The target is a bacterial VOC family protein.

Target sequence: MEIRGLCPLLGVFDMPRSVRFYCDNLGFEIHQRSATYAVEDGVELFHWAWLRRDDAELMLNTAYDEGQRPDLENLMRVAAHQDTTLYLACPDVDGAYEELKAKGVSCEPPQTAWYGMRQLSMRDPDGFGVVLQWRAE

Starting minibinder sequence: VANEKLLSPYGRAVAQQARDFIRENPNDPRTLTLVVRGLKIAGLPQEDLEIVVEILAEVFEEESTNQEILAQVARRFDELLKQNAREEARRRRR

This is the structural model for those sequences.
């Protein structure tokens, strides 16, 4: 059996918010997405997106049925997502931190783990962990 | 519960979400952990959080038969209240 990649599907509360996190902040691009179902304040709304950057991939899908997004996101769902972390291979972790800082993104400085990895840790808008890491020198 | 009338609209919505979650998952060993995380995410003012944890402690006592959960509720909520008070004091200084 040969497996040649991984592309997680994340359930998200607010697609524009998640696209800003992964695309504007982390430089992913939308490779494919579902059709626009509405436009709010000049922003197109859609339920599904396939995001890619270099060899990294993930998909976003809204966590609600069409037309049924609640006003308040479910905090217990967000809390449960904290058990899931995406590790992204990033050769220049300190450079990534400086880039995010220059964009005005609030995140803690990188740390070196006891097992020899330089790590920039953050959390996406829906509670999923996101760690950019590479071997420490 | 009489104290619920004192909650802000947001605090009341948070309490309702957590109450419903406990009632749907009263004996799941993860329920208390997820409730505590959800309350941290909510970022309630201290006065609201004090009321909410009192309500939820009562809901756990009413709904759960899991003795591991029940043994931990008071401690976990007390720790949450102390942590929130420290974070709130820091925010006021900015």
């Amino acid at each position: 059996m040969e497996i040649r990649g991984l592309c997680p599907l994340l359930g998200v509360f607010d697609m524009p918010r998640s696209v800003r996190f992964y695309c504007d902040n982390l430089g992913f691009e939308i490779h494919q997405r579902s059709a626009t179902y509405a436009v709010e304040d000049g922003v197109e709304l859609f339920h599904w997106a396939w995001l890619r950057r270099d060899d990294a991939e993930l998909m976003l899908n809204t966590a609600y049925d069409e037309g049924q997004r609640p006003d308040l996101e479910n905090l217990m769902r967000v809390a449960a997502h904290q058990d899931t972390t995406l590790y992204l291979a990033c050769p220049d972790v300190d450079g990534a931190y400086e880039e995010l800082k220059a964009k005005g993104v609030s995140c803690e400085p990188p740390q070196t783990a006891w097992y020899g990895m330089r790590q920039l840790s953050m959390r996406d808008p829906d509670g999923f962990g996101v760690v950019l890491q590479w071997r420490a020198e | 519960v009489a104290n619920e009338k004192l909650l802000s609209p947001y605090g009341r919505a948070v309490a309702q979400q957590a109450r419903d979650f406990i009632r749907e998952n009263p004996n799941d060993p993860r329920t208390l952990t997820l409730v505590v995380r959800g309350l941290k995410i909510a970022g309630l003012p201290q006065e609201d959080l004090e009321i909410v944890v009192e309500i939820l402690a009562e809901v756990f006592e009413e709904e759960s038969t899991n003795q591991e959960i029940l043994a931990q509720v008071a401690r976990r909520f007390d720790e949450l209240l102390k942590q929130n008070a420290r974070e709130e004091a820091r925010r006021r200084r900015r």

Nothing here was measured: every structure and every effect on binding is a model's prediction.

## Mutant 1: Q67→E

The mutation Q67→E places a negative charge in the binder's fourth helix, where Q67 makes no lasting contact with the target. Predicted engagement of the target persists essentially unchanged. E67 also stays clear of the interface, which probably leaves the charge with little to attract or repel. The starting design remains the current lead.

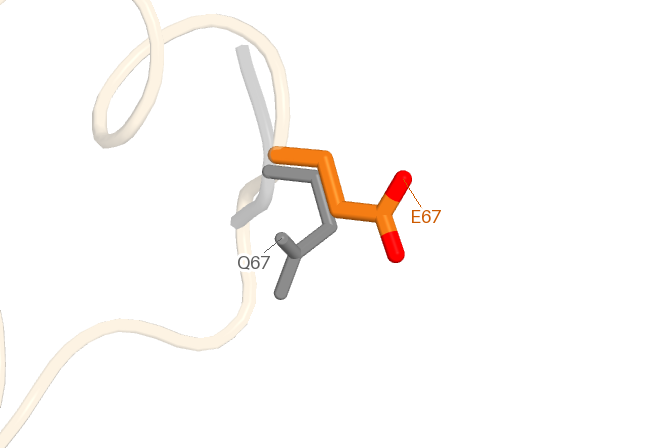
Q67→E, with no target residue near enough to draw; close-ups show the old side chain in gray, the new one in orange and target residues in blue. Each close-up shows one of several predicted models, with close polar atoms joined by dashes; the description keeps to bonds found in a majority of the models.

## Mutant 2: F21→Y

In the binder's first helix, F21 rests against the target's M76, and F21→Y adds a hydroxyl to its ring. The mutant is expected to bind about as well as the current lead. Y21 meets the same methionine, suggesting that the shared ring supplies the contact and the hydroxyl adds little. F21 is retained.

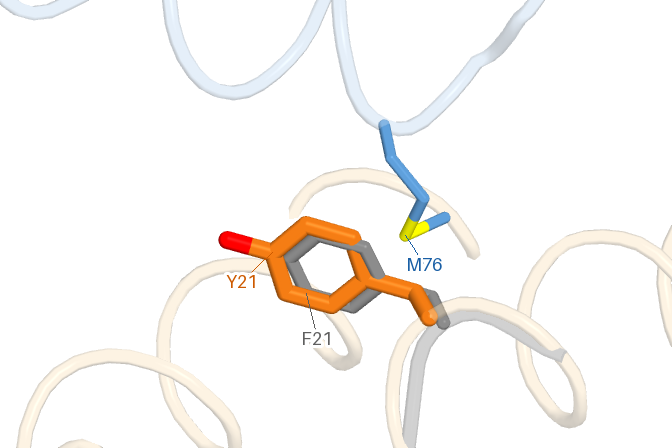
F21→Y beside the target's M76.

## Mutant 3: R30→Y

R30, in the binder's second helix, forms a salt bridge with the target's D83. Compared with the current lead, R30→Y produces tighter predicted binding. Y30 hydrogen-bonds to D83 and also packs against it. A tyrosine can present a donor to the carboxylate from a less flexible side chain than arginine, and that combination may outweigh the lost charge pairing. This mutant becomes the current lead.

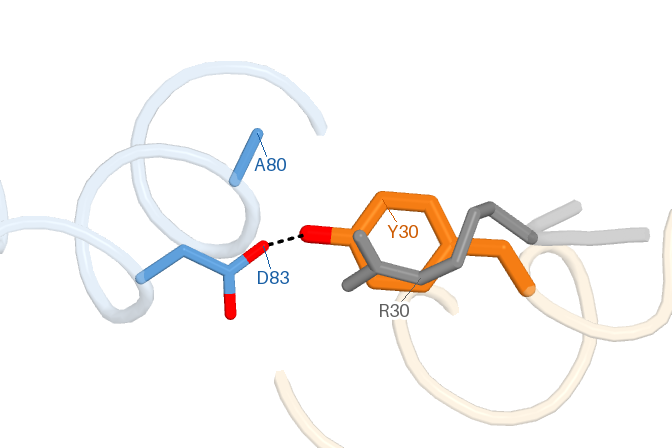
R30→Y with the target's A80 and D83.

## Mutant 4: L34→F

One turn further along the second helix, the binder's L34 lies against the target's A79 and A80. The binder bearing L34→F falls far short of the current lead in predicted binding. F34 touches A80 but no longer A79, and the hydrogen bond from the binder's Y30 to D83 disappears. Alanines allow a partner helix to approach closely, so a broad, rigid ring plausibly disturbs the fit. L34 stays.

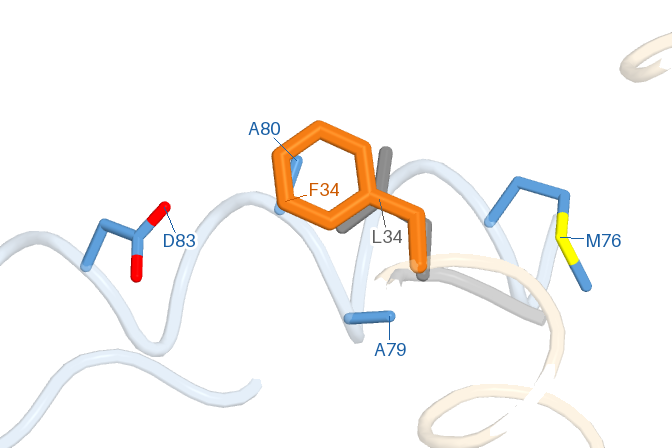
L34→F among the target's M76, A79, A80 and D83.

## Mutant 5: E61→R

E61 belongs to the binder's third helix and has no persistent partner on the target. When E61→R reverses its charge, predicted affinity holds at about the same level. R61 finds no partner either, so the target appears largely indifferent to charge at this position. The mutation is not carried forward.

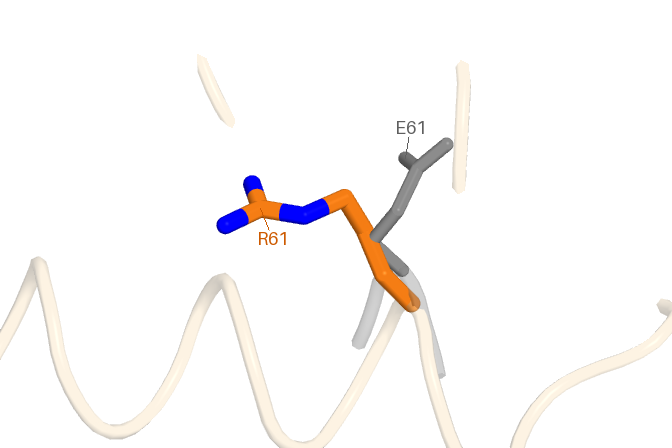
E61→R, with no target residue within drawing range.

## Mutant 6: L34→R

L34→R replaces the binder leucine that covers the target's A79 and A80 with a long, positively charged residue. Modelled engagement of the target wanes. R34 still reaches both alanines, but the binder's V14 loses its contact with the target's L75, and the binder's R37 loses its hydrogen bond to the A79 backbone. The arginine's hydrocarbon stem may partly imitate leucine while its length and charge unsettle the surrounding interface. The current lead is kept.

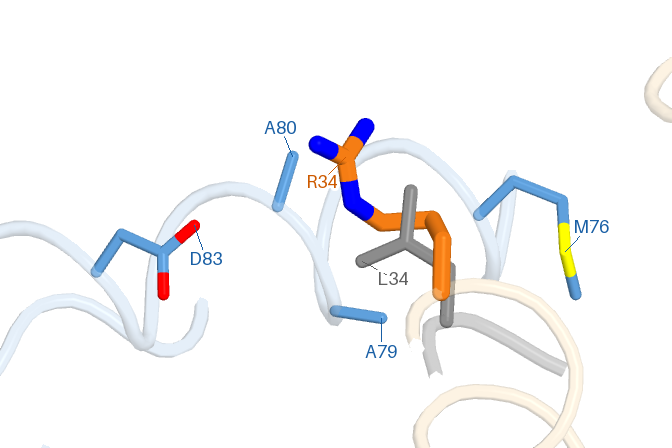
L34→R with the target's M76, A79, A80 and D83.

## Mutant 7: L34→E

L34→E brings a negative charge to the same binder position, where leucine sits on the target's A79 and A80. This mutant is predicted to bind far worse than the current lead. No reliable bound arrangement emerges, so its contacts cannot be described. A carboxylate would be costly to bury against alanines and might be repelled by the target's nearby D83, though both explanations are inferences from chemistry. Leucine is retained.

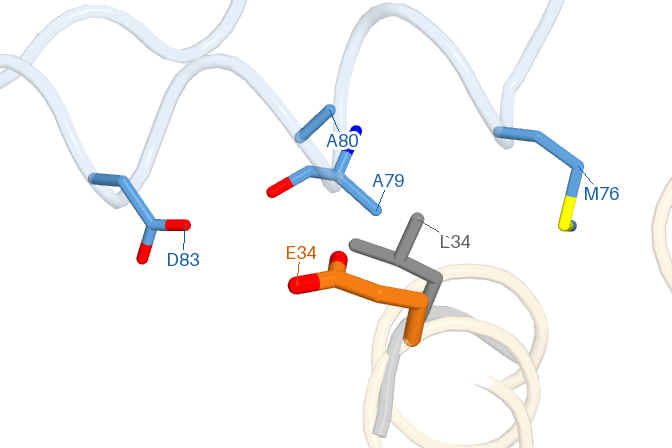
L34→E shown with the target's M76, A79, A80 and D83.

## Mutant 8: G11→A

G11, in the binder's first helix, has no regular contact with the target. Set against the current lead, G11→A yields roughly equivalent computed binding. A11 likewise stays out of contact. Alanine generally favors a helix more than glycine does, but any such benefit is not apparent here, and the mutation is not adopted.

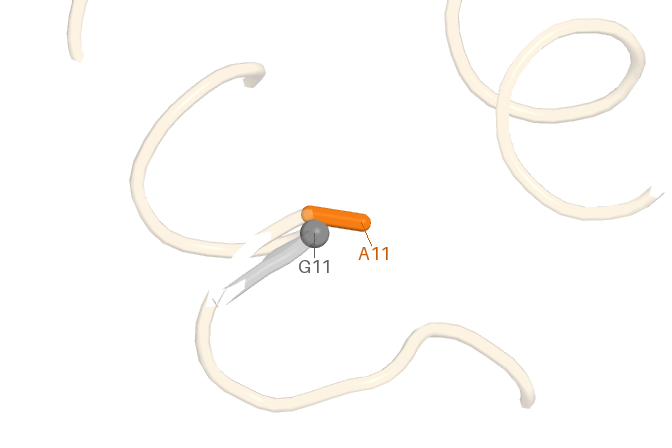
G11→A, with no target residue close enough to appear.

## Mutant 9: R37→Q

R37, in the binder's second helix, hydrogen-bonds to the backbone of the target's A79, packs against A79 and Q82, and forms a salt bridge with D83. The binder bearing R37→Q underperforms the current lead by a wide margin in predicted binding. Q37 only grazes A79 and Q82, and both polar interactions are gone. Glutamine can donate hydrogen bonds, but it is neutral and probably too short to take arginine's place. R37 stays.

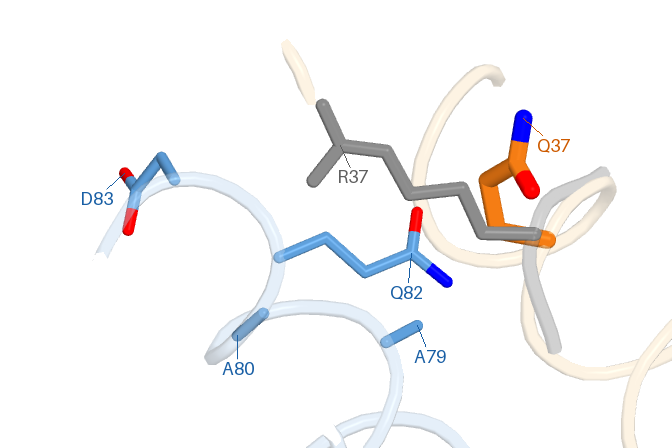
R37→Q facing the target's A79, A80, Q82 and D83.

## Mutant 10: K82→A

The binder's K82 lies in its fourth helix and makes no sustained contact with the target. When K82→A is introduced, predicted affinity falls sharply. A82 makes no such contact either, yet the binder's Y30 loses its hydrogen bond to the target's D83. The contacts do not explain how the change reaches the interface, although an indirect effect on the binder's fold or placement is possible. The lysine is kept.

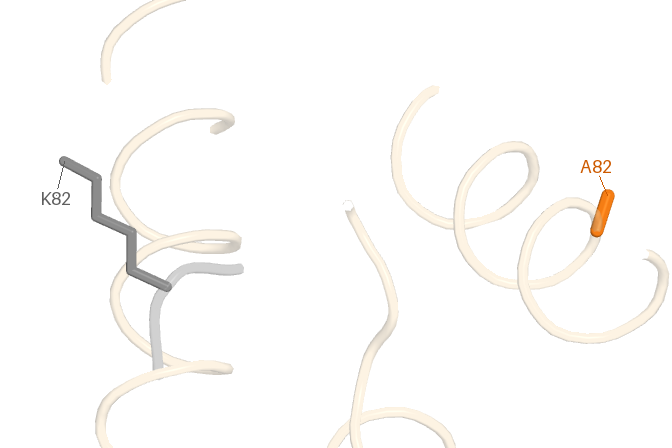
K82→A, with the old binder laid onto the new pose and no target residue near enough to draw.

## Mutant 11: R37→T

R37→T puts a short, branched side chain in place of the binder arginine that engages the target's A79, Q82 and D83. Computed engagement of the target drops steeply. T37 is left packing on A79, without the backbone hydrogen bond or the salt bridge, and the binder's Y30 also loses its hydrogen bond to D83. As with glutamine, insufficient reach and the absence of charge are the likely causes. The current lead stands.

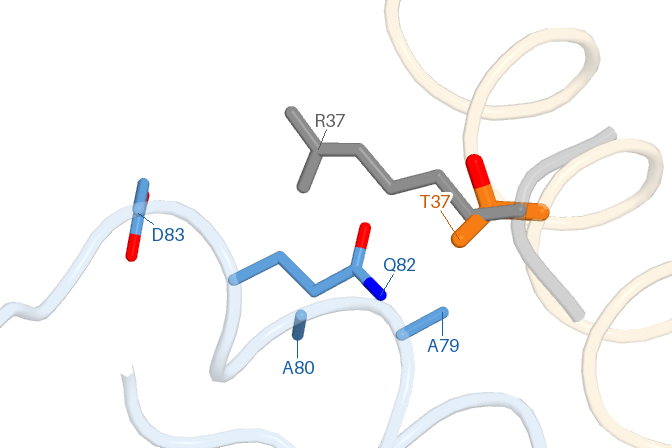
R37→T with the target's A79, A80, Q82 and D83.

## Mutant 12: F21→M

F21→M exchanges the binder ring that lies on the target's M76 for a flexible, sulfur-containing chain. The prediction is that the mutant binds about as well as the current lead. M21 preserves the M76 contact, while the binder's Q17 gains packing against the target's N74 and its V14 loses touch with L75. Together with the tyrosine mutant, this suggests that position 21 can be served by several sizeable, largely nonpolar residues. F21 remains in place.

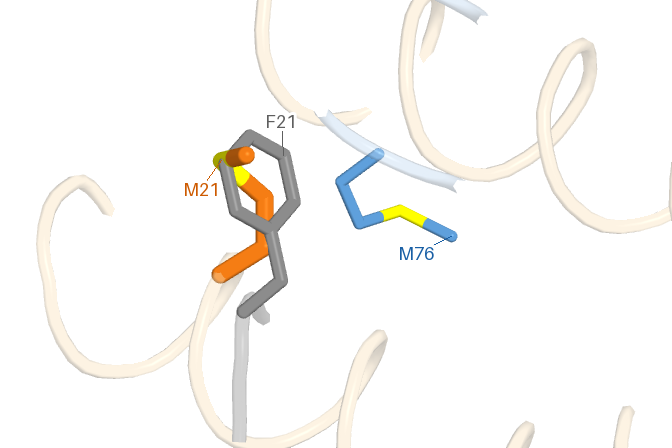
F21→M next to the target's M76.

## Mutant 13: Y30→F

The binder's Y30 both packs against the target's D83 and hydrogen-bonds to it, and Y30→F removes just the hydroxyl. Relative to the current lead, the mutation produces looser predicted binding. F30 still lies against D83 but cannot donate a hydrogen bond. Because the ring is preserved, the comparison points to the hydroxyl as an important part of tyrosine's contribution. Y30 is retained.

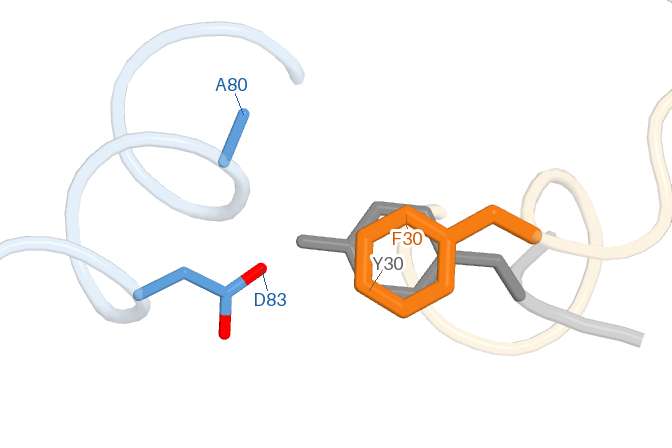
Y30→F beside the target's A80 and D83.

## Mutant 14: Y30→M

Y30→M removes both the ring and the hydroxyl with which the binder's tyrosine meets the target's D83. The binder bearing this mutation is predicted to underperform the current lead. M30 makes only glancing contact with the aspartate. Like phenylalanine, methionine offers no donor to the carboxylate, which supports the inference that nonpolar bulk alone serves this site less well. The current lead is unchanged.

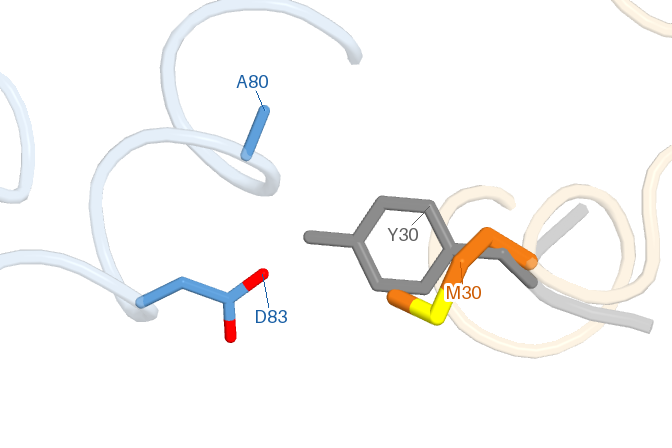
Y30→M with the target's A80 and D83.

## Mutant 15: R37→K

R37→K keeps a positive charge at the binder position that bonds to the target's A79 backbone and D83 side chain and packs along A79 and Q82. With lysine in place, expected affinity falls, though less severely than with glutamine or threonine. K37 packs on A79 but reproduces neither polar interaction, and the hydrogen bond between the binder's Y30 and D83 is lost as well. Charge may offer some compensation, but bridging backbone and carboxylate seems to require arginine's longer reach and broad guanidinium group. R37 is kept.

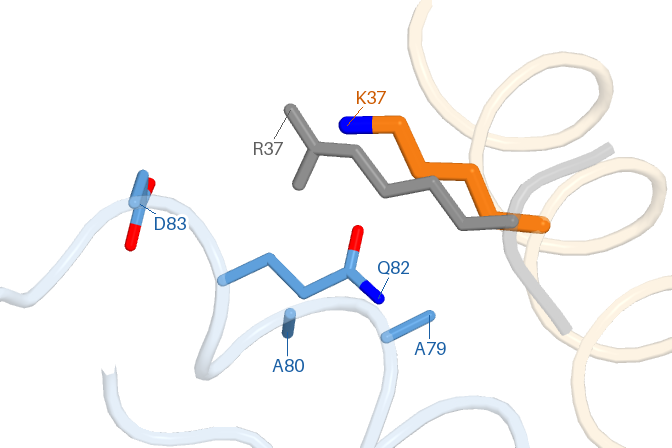
R37→K opposite the target's A79, A80, Q82 and D83.

## Mutant 16: A42→Q

A42, in the binder's second helix, just brushes the target's L75, and A42→Q makes this residue longer and polar. Predicted engagement of the target weakens greatly. The mutant has no dependable modelled placement on the target, so the cause is uncertain. One possibility is that the light contact of alanine reflects a confined space with no room for glutamine. A42 stays.

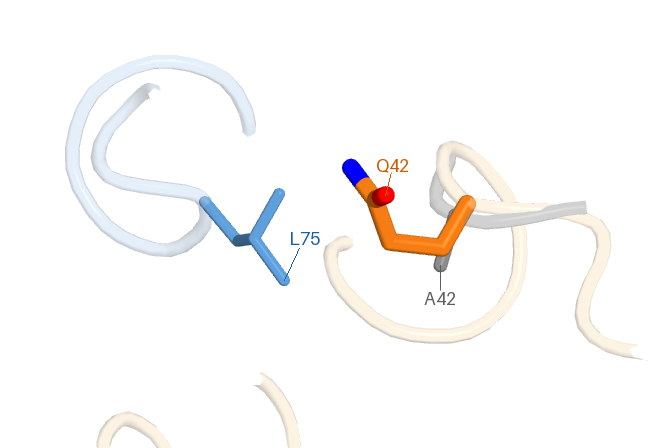
A42→Q shown with the target's L75.

## Mutant 17: I41→A

In the current lead, I41 of the binder's second helix nestles against the target's L75, V78 and A79. The I41→A mutant is expected to bind much more weakly. A41 retains only a faint contact with V78. Shortening the side chain probably leaves this hydrophobic patch poorly covered, sacrificing both close packing and the burial of nonpolar surface. Isoleucine is retained.

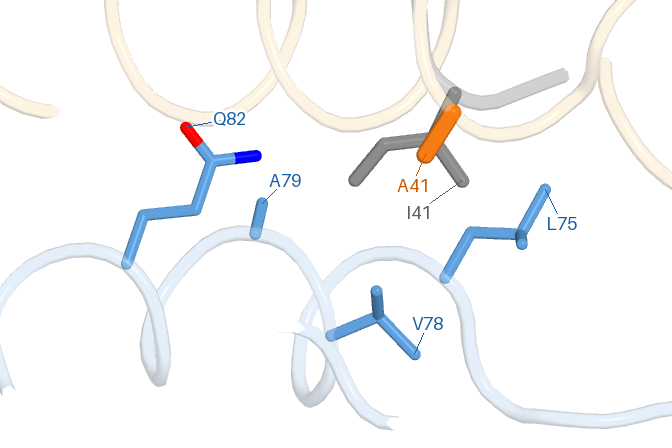
I41→A with the target's L75, V78, A79 and Q82.

## Mutant 18: A42→T

A42→T adds a methyl and a hydroxyl to the binder alanine that lightly touches the target's L75. Compared with the current lead, it produces far looser predicted binding. T42 actually packs more fully against L75, so the contacts alone do not account for the loss. Threonine and glutamine are both larger and more polar than alanine, and either property could be unwelcome beside the leucine. The mutation is set aside.

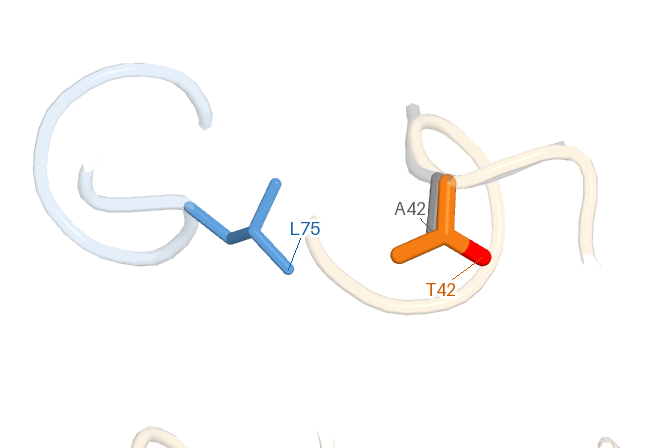
A42→T beside the target's L75.

## Mutant 19: G38→A

G38, in the binder's second helix, makes only marginal contact with the target's L75, M76 and A79. The binder bearing G38→A outperforms the current lead in predicted binding. A38 packs against L75 and M76, its methyl group apparently filling space that glycine leaves empty. Alanine may also steady the helix, but the similar predictions for glycine and alanine at position 11, away from the target, make direct packing the more persuasive explanation. This mutant becomes the current lead.

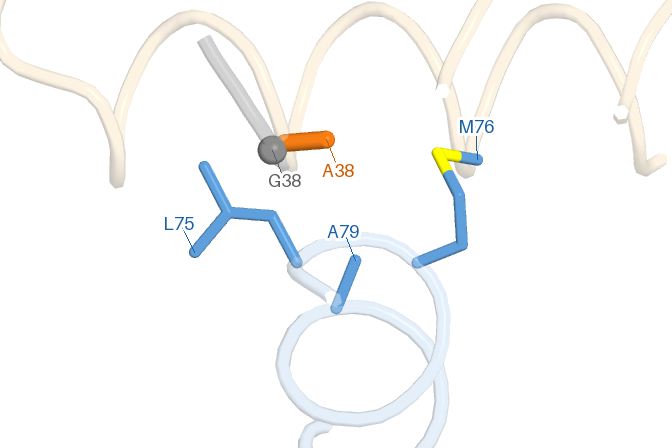
G38→A among the target's L75, M76 and A79.

## The resulting design

The best design overall carries R30→Y + G38→A. It is predicted to bind far better than the starting minibinder, and its interface is modelled with confidence.

Final minibinder sequence: VANEKLLSPYGRAVAQQARDFIRENPNDPYTLTLVVRALKIAGLPQEDLEIVVEILAEVFEEESTNQEILAQVARRFDELLKQNAREEARRRRR

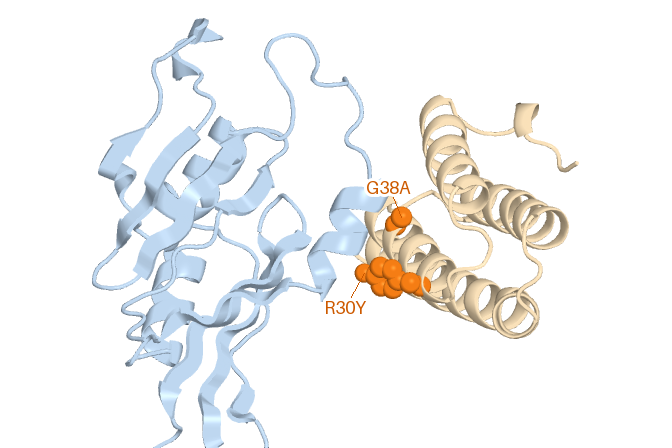
The whole final complex, with the target in pale blue, the binder in pale orange and the side chains that differ from the start as orange spheres.

## What the target asks of a binder

The target offers a largely nonpolar helical surface, formed by L75, M76, V78, A79 and A80, with Q82 and D83 at one end and a loop spanning L72 to N74 at the other. The binder's second helix supplies most of the contacts, and the predictions favor side chains closely matched to the space available. Leucine suits position 34 over the target's alanines, where an aromatic ring or either charge is unfavorable. Position 41 favors the hydrophobic bulk of isoleucine against V78 and A79. Alanine is preferred to glycine at 38, beside L75 and M76, and to larger polar residues at 42.

Around the target's D83, the predictions favor well-placed hydrogen-bond donors. Tyrosine is the best residue tried at binder position 30, ahead of arginine, phenylalanine and methionine. Position 37 calls for arginine, which links D83 to the A79 backbone in a way that even lysine does not reproduce.

The binder's first helix completes the interface, with Y10 on the target's L72, V14 on L75, Q17 hydrogen-bonded to the backbone of E73 and L75, and F21 on M76. Of these, only position 21 is varied, and it accepts phenylalanine, tyrosine or methionine with similar predicted binding. Away from the interface, the mutations tried at binder positions 11, 61 and 67 make little difference, but the predictions favor keeping the binder's K82, a reminder that a residue need not touch the target to matter.